# Minibinder mutations against a glutaredoxin domain-containing protein

The target was a eukaryotic glutaredoxin domain-containing protein.

Target sequence: MALQKAKDIVSTNPVVVFSKSYCPFCVDVKQLLQQLGASFKAIELDKESDGSDIQAALAEWTGQRTVPNVFIGGKHIGGCDSTMALHKEGKLVPLLTEAGAITKSSV

Starting binder sequence: QRKKFLNLIRKLAVKVTKAQYEGLPEEEIKEVEEFFESMSEAQLLKYFKKYKKLSKKNKKVRRVFDEFFYLQ

Backbone model:
Amino acid sequence: MALQKAKDIVSTNPVVVFSKSYCPFCVDVKQLLQQLGASFKAIELDKESDGSDIQAALAEWTGQRTVPNVFIGGKHIGGCDSTMALHKEGKLVPLLTEAGAITKSSV
Amino acid sequence: QRKKFLNLIRKLAVKVTKAQYEGLPEEEIKEVEEFFESMSEAQLLKYFKKYKKLSKKNKKVRRVFDEFFYLQ
Repeated sequence: MALQKAKDIVSTNPVVVFSKSYCPFCVDVKQLLQQLGASFKAIELDKESDGSDIQAALAEWTGQRTVPNVFIGGKHIGGCDSTMALHKEGKLVPLLTEAGAITKSSV
Repeated sequence: QRKKFLNLIRKLAVKVTKAQYEGLPEEEIKEVEEFFESMSEAQLLKYFKKYKKLSKKNKKVRRVFDEFFYLQ
């Protein structure tokens, strides 16, 4: 079932990005997470046989049909704009750290 | 004009995406077109700068730029 699959992925990974490989917004979000040194699981819906079903389930579950669809620590963050806003406000790195996606680095 | 320039950036961005992601079906190409159509002027200019920089490091993207701007 697509909804249970989406919930399982979100619950078992510190950061999940539901994505399409060719989407420029998705690329931006993944690049930001990589630049921050965050571990994340990207689910490329365009490459999944049930990708459209998963996307529909996410819309039903979260109210967001669009990609990127970002979860941190099991919490729905939103899309590209939401993720970038959190980073600009200095809130993204703490969320990633709390989720265990960023290892503490020495100063 | 500025409107015409922004439309050219949108067309360029689609061609760059097609060069980066070979073999996209037509429905996914339409989705890519919609992504760039929905972007603000500021977002389009950001992607233009990004793709211009990429064209100096990626031969496929560079070829798209050369063909698009008649540099061949």

All structures and binding effects described here were computed, and none was measured.

## 1. Y21→H

Y21→H, in a binder loop, was expected to help binding. The tyrosine had rested against target S21 and Y22 and made a hydrogen bond to the S21 backbone. Histidine touched both residues but gave up that bond. A smaller ring may have fitted this target loop more comfortably, though the contacts did not explain the gain. The mutant became the best design so far.

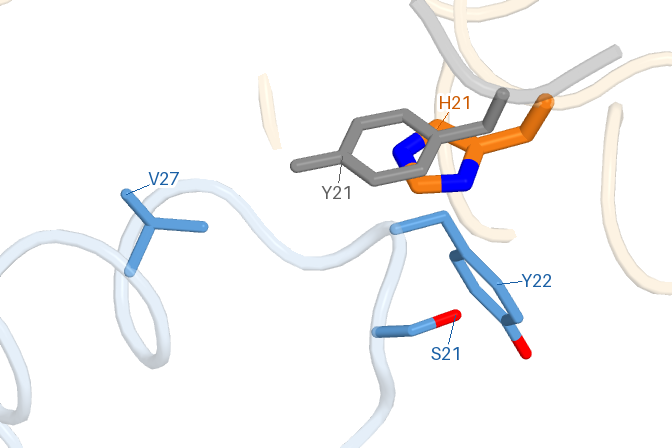
Binder mutation Y21→H beside target S21, Y22 and V27, with the old side chain in gray, the new one in orange and target residues in blue. Only one of the repeated predictions is pictured each time, with dashes for its possible hydrogen bonds; only those that persist from model to model count as bonds in the text.

## 2. Q43→F/K46→H

The predicted effect of Q43→F/K46→H, both in binder helix 3, was strongly negative. Q43 had only grazed target F25, while K46 had formed a salt bridge with target D28. The mutant could not be placed reliably on the target. Added bulk at 43 or the loss of a full positive charge at 46 could have been responsible, and neither mutation was kept.

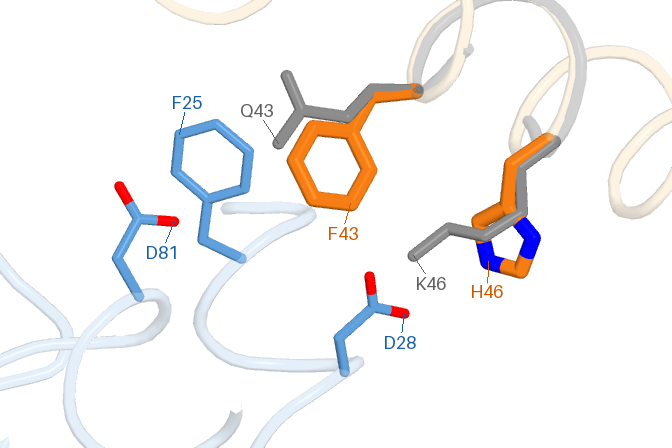
Q43→F/K46→H near target F25, D28 and D81.

## 3. H21→Y/K46→R

Restoring the loop tyrosine alongside a helix 3 change, H21→Y/K46→R, was expected to hurt. Y21 regained its hydrogen bond to the target S21 backbone, but arginine, despite its positive charge, did not maintain the lysine's salt bridge to target D28. Tyrosine had already fared worse than histidine at 21, so R46 could not be assigned the blame. The pair was dropped.

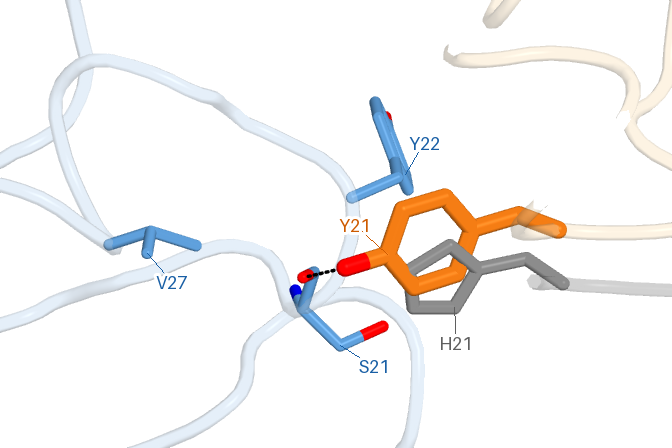
H21→Y with target S21, Y22 and V27.

## 4. F35→M/K46→N

F35→M/K46→N, in binder helices 2 and 3, had a large negative predicted effect. In the best design so far, F35 lay against target Y22, C23, P24 and F25, whereas methionine reached only C23 and F25. N46 lost the salt bridge to target D28, and binder E31 no longer nestled against target Y22. A flexible chain was probably a poor substitute for a broad ring, although the two mutations could not be separated. Both were discarded.

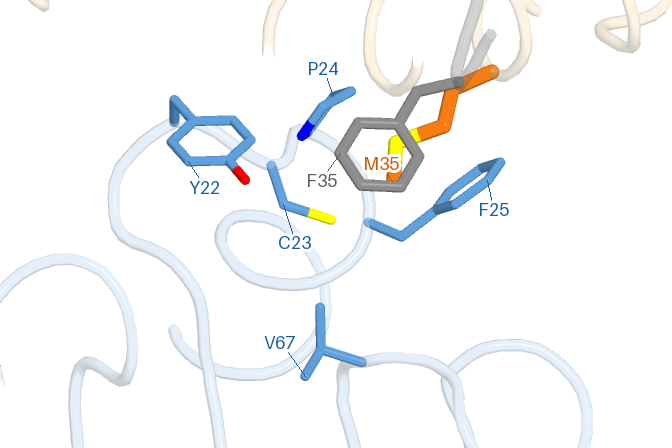
F35→M among target Y22, C23, P24, F25 and V67.

## 5. H21→Y/Y47→L

For H21→Y/Y47→L, in the loop and helix 3, the predicted effect was negative. Leucine still touched target P24 but could not make the tyrosine's hydrogen bonds to the P24 backbone and to target D28. Y21 again bonded to the target S21 backbone.

The wider interface shifted too. Binder L24, E28 and E31 lost their packing against target Y22, while binder K46 reached target F25 and formed a salt bridge with D81, and binder K50 met target P24. These new contacts apparently did not compensate. Because the mutant also carried the less favored Y21, the cost of leucine itself remained uncertain, and neither change was retained.

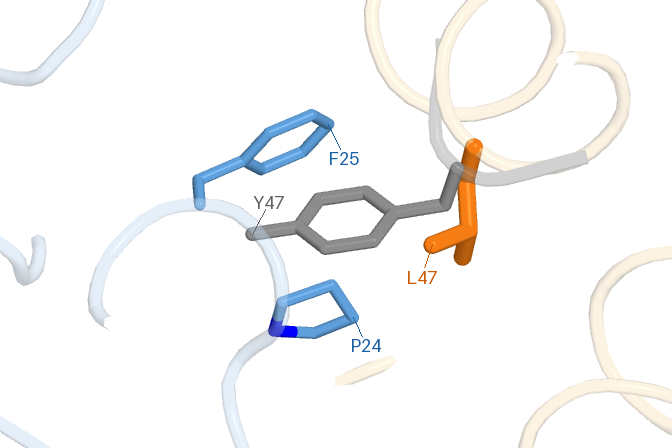
Y47→L near target P24 and F25, with the old binder laid onto the new pose.

## 6. F35→A

On its own, F35→A in helix 2 was expected to hurt badly. Alanine removed the ring that had spanned target Y22 through F25, and no dependable binding pose remained. This suggested that the phenylalanine anchored the interface, and it stayed in place.

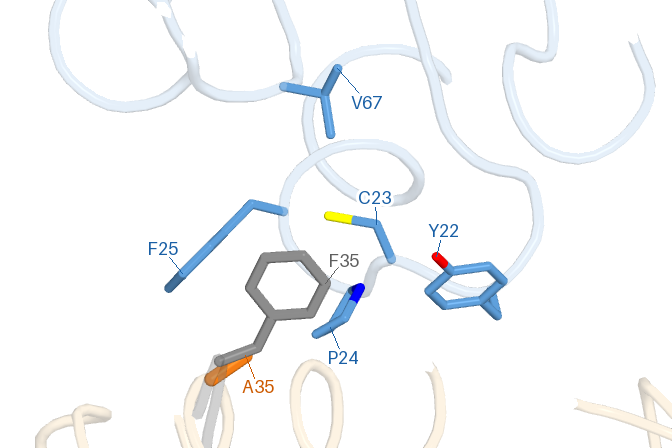
F35→A facing target Y22, C23, P24, F25 and V67.

## 7. Y47→H

The helix 3 mutation Y47→H had a positive predicted effect. Histidine kept the contact with target P24 and the hydrogen bond to target D28, and it also settled against D28, though the bond to the P24 backbone was lost. A compact polar ring plausibly suited a spot between a proline and a carboxylate, since it could both pack and donate a hydrogen bond, which leucine could not. The best design so far now carried H21 and H47.

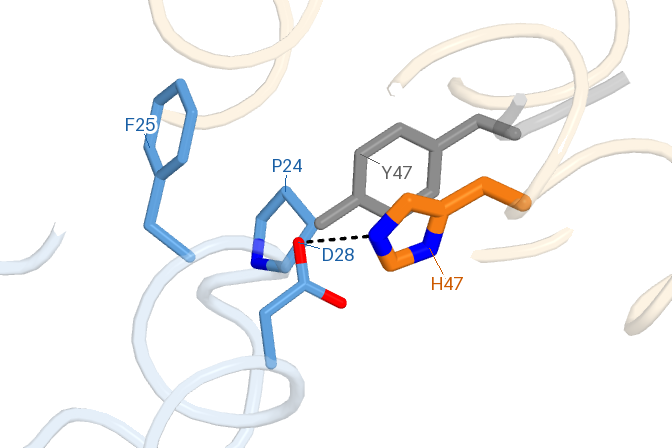
Y47→H beside target P24, F25 and D28.

## 8. F35→K

With F35→K in helix 2, the predicted effect was sharply negative. The phenylalanine had covered target Y22, C23, P24 and F25, and the lysine mutant had no trustworthy placement. Losing the ring and putting a charge against this largely nonpolar patch were both likely costs. The mutation was set aside.

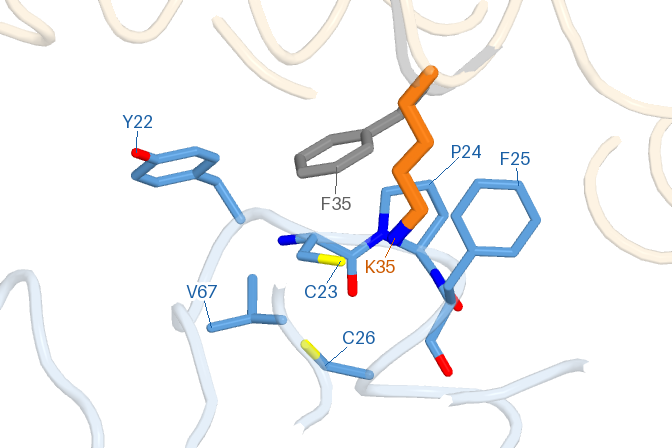
F35→K near target Y22, C23, P24 and F25, with the mutant laid onto the earlier design's pose.

## 9. E28→Q/F36→V

Two helix 2 mutations, E28→Q/F36→V, were together expected to hurt. Q28 lay against target Y22 as the glutamate had, but valine lost the contact that F36 had made with target P24. The short, branched side chain was the likelier cause, as aromatic rings stack well on proline and valine has less reach. The pair was not carried forward.

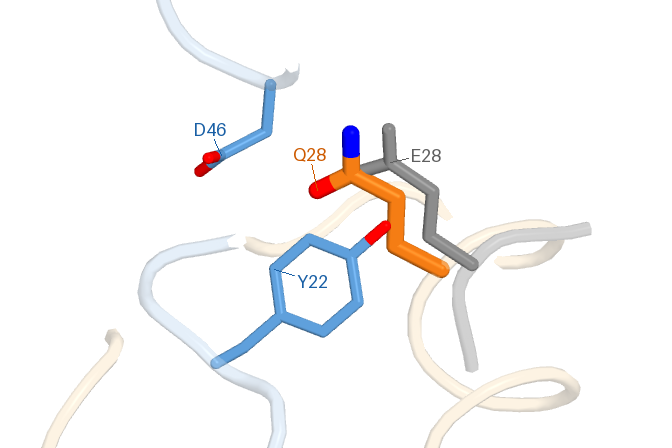
E28→Q with target Y22 and D46.

## 10. F35→L

F35→L, again in helix 2, was expected to hurt severely. Although leucine preserved the hydrophobic character, the modelled complex became too uncertain to interpret. Together with the earlier substitutions, this implied that the target stretch from Y22 to F25 needed the size and flat face of a ring. F35 was retained.

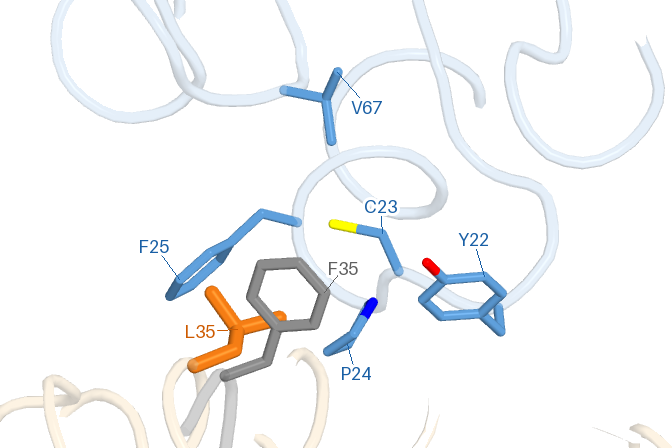
F35→L among target Y22, C23, P24, F25 and V67.

## 11. E28→F

A strongly negative effect was predicted for E28→F in helix 2. The glutamate had leaned on target Y22, and with phenylalanine there the binder found no convincing pose. Since glutamine had preserved that contact, the site may have needed a slim, polar side chain, with little room for a rigid ring. The mutant was dropped.

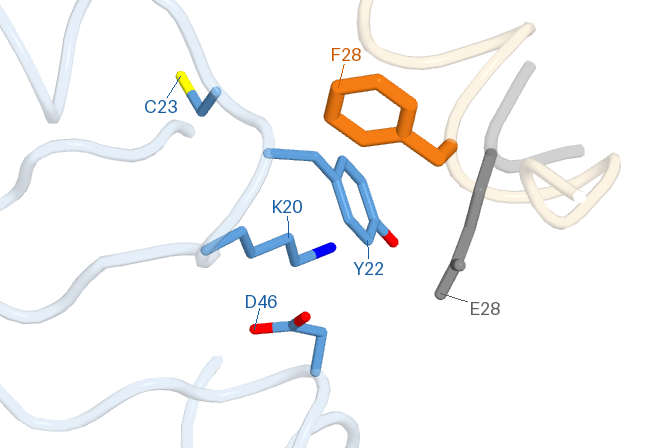
E28→F near target K20, Y22, C23 and D46.

## 12. E31→A

Shortening another helix 2 glutamate, E31→A, was expected to hurt greatly. Binder E31 had formed a salt bridge with target K20 and had both hydrogen-bonded to and rested against target Y22. Alanine could supply neither polar interaction, and the binder's position was no longer well defined. E31 appeared to be a polar anchor and was kept.

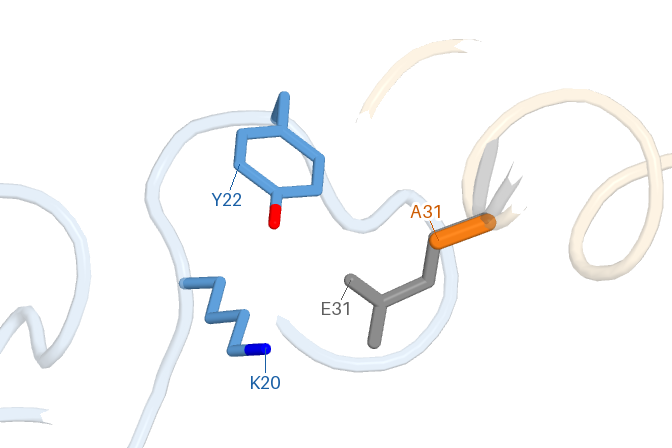
E31→A near target K20 and Y22, with the mutant laid onto the earlier design's pose.

## 13. E28→Q/F36→Y

The helix 2 pair E28→Q/F36→Y was expected to help. Q28 still touched target Y22, and Y36 held the contact with target P24. This mutant differed from mutant 9 only at 36, so tyrosine was clearly favored over valine there.

The contacts did not explain the gain over E28 and F36. Removing a negative charge near target D46 might have contributed, as might the added hydroxyl, but neither mutation was tried alone. Both entered the best design so far.

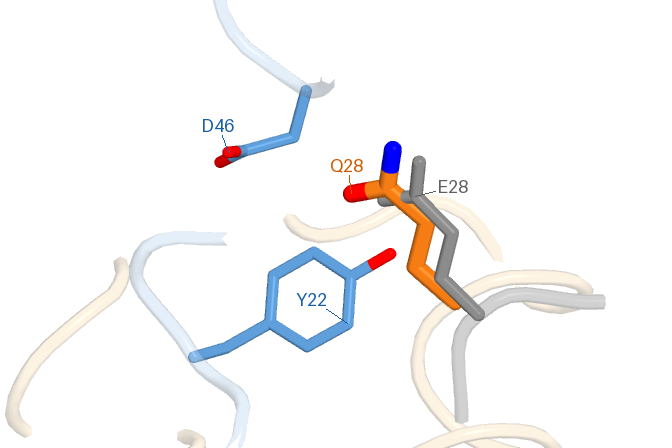
E28→Q beside target Y22 and D46.

## 14. E31→Q/Y36→V

The predicted effect of E31→Q/Y36→V, both in helix 2, was negative and large. Binder Q31 made hydrogen bonds to target K20 and Y22, but it lost the salt bridge and the close packing of the glutamate. Valine again failed to hold target P24, and a new contact between binder Q43 and target F25 did not rescue the mutant. Neutral hydrogen bonds may have been a weak replacement for the charge pair, though valine could have shared the blame. Neither mutation was kept.

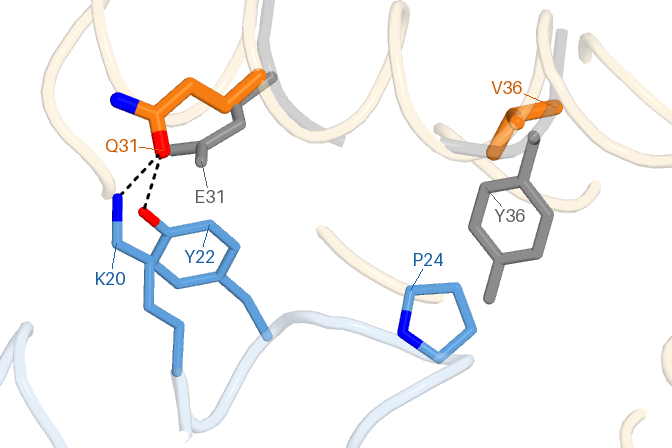
E31→Q/Y36→V with target K20, Y22 and P24.

## 15. Y36→K

Taken alone, Y36→K in helix 2 was expected to hurt considerably. Where tyrosine had sat against target P24, lysine only brushed P24 and Y22. As lysine had length but no flat face, the result supported the idea that this position needed a ring. Y36 stayed.

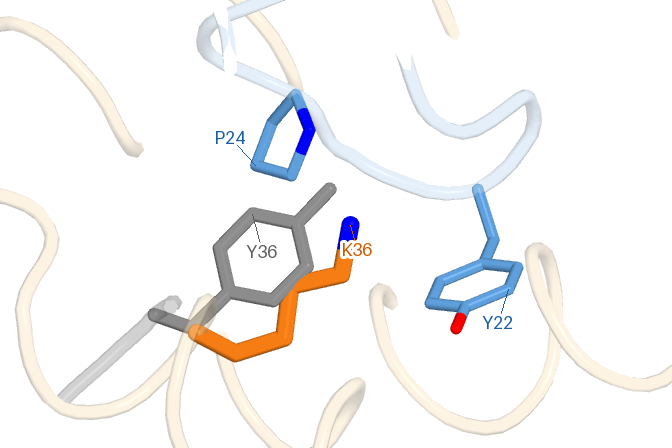
Y36→K near target Y22 and P24.

## 16. K11→R

In helix 1, K11→R had an essentially neutral predicted effect. Neither side chain made lasting contact with the target, so a swap that preserved the charge probably had little to alter. The best design so far was unchanged.

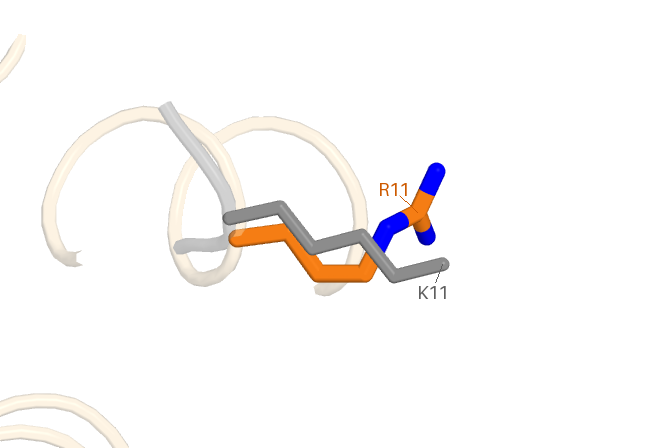
K11→R, with no target residue close enough to be drawn.

## 17. K46→R/K60→R

K46→R/K60→R, in helices 3 and 4, was expected to make little difference. Neither position engaged the target consistently, before or after mutation. Binder K46 had already lost its earlier salt bridge to target D28 in the best design so far, which suggested that the bridge was dispensable. Both lysines were retained.

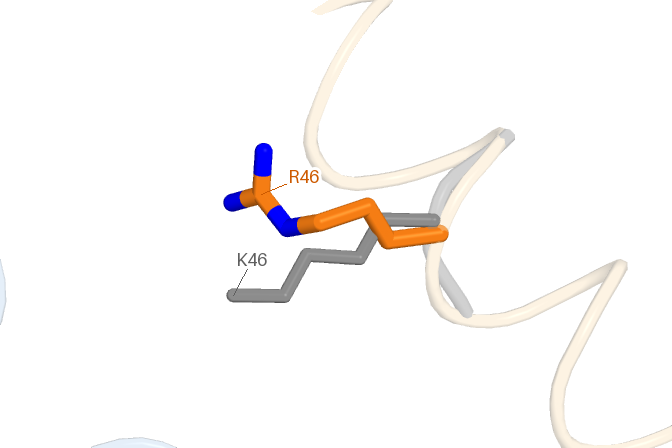
K46→R, with no target residue near enough to be shown.

## The best design and what the target favored

The best design overall was mutant 13, which carried Y21→H/E28→Q/F36→Y/Y47→H. It was predicted to bind far better than the starting design, with a confidently modelled interface.

Final binder sequence: QRKKFLNLIRKLAVKVTKAQHEGLPEEQIKEVEEFYESMSEAQLLKHFKKYKKLSKKNKKVRRVFDEFFYLQ

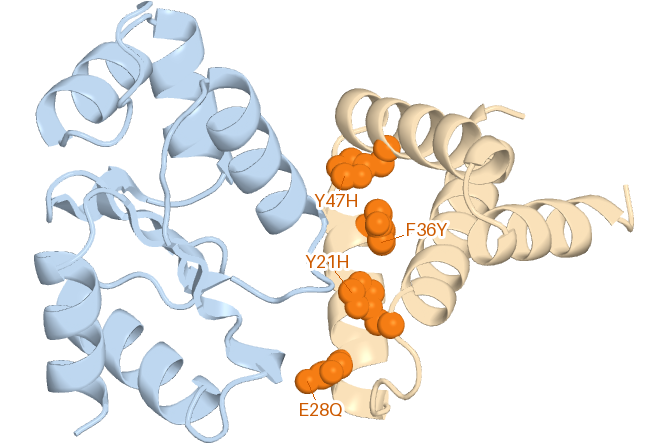
The whole final complex, with the target in pale blue, the binder in pale orange and the side chains that differ from the start as orange spheres.

The predictions favored a binder that covered the target stretch from Y22 to F25 with aromatic rings. Binder F35 spanned that stretch, an aromatic residue at 36 met target P24, and binder M39 touched P24 and F25. Around target Y22, the favored arrangement combined binder H21, L24, Q28 and V32 with a glutamate at 31 that also paired with target K20. At target D28, it had a hydrogen-bonding histidine at binder position 47 and a salt bridge from binder K50, which also bonded to target Q31. Binder L24, V32, M39 and K50 were never mutated, so their roles rested on modelled contacts alone.

The predictions argued against non-aromatic side chains at binder positions 35 and 36, a bulky ring at 28, and removal of the carboxylate at 31. They also preferred histidine to tyrosine at 21 and 47, even at the cost of hydrogen bonds to the target backbone, and offered no gain from exchanging lysine for arginine at positions that did not engage the target.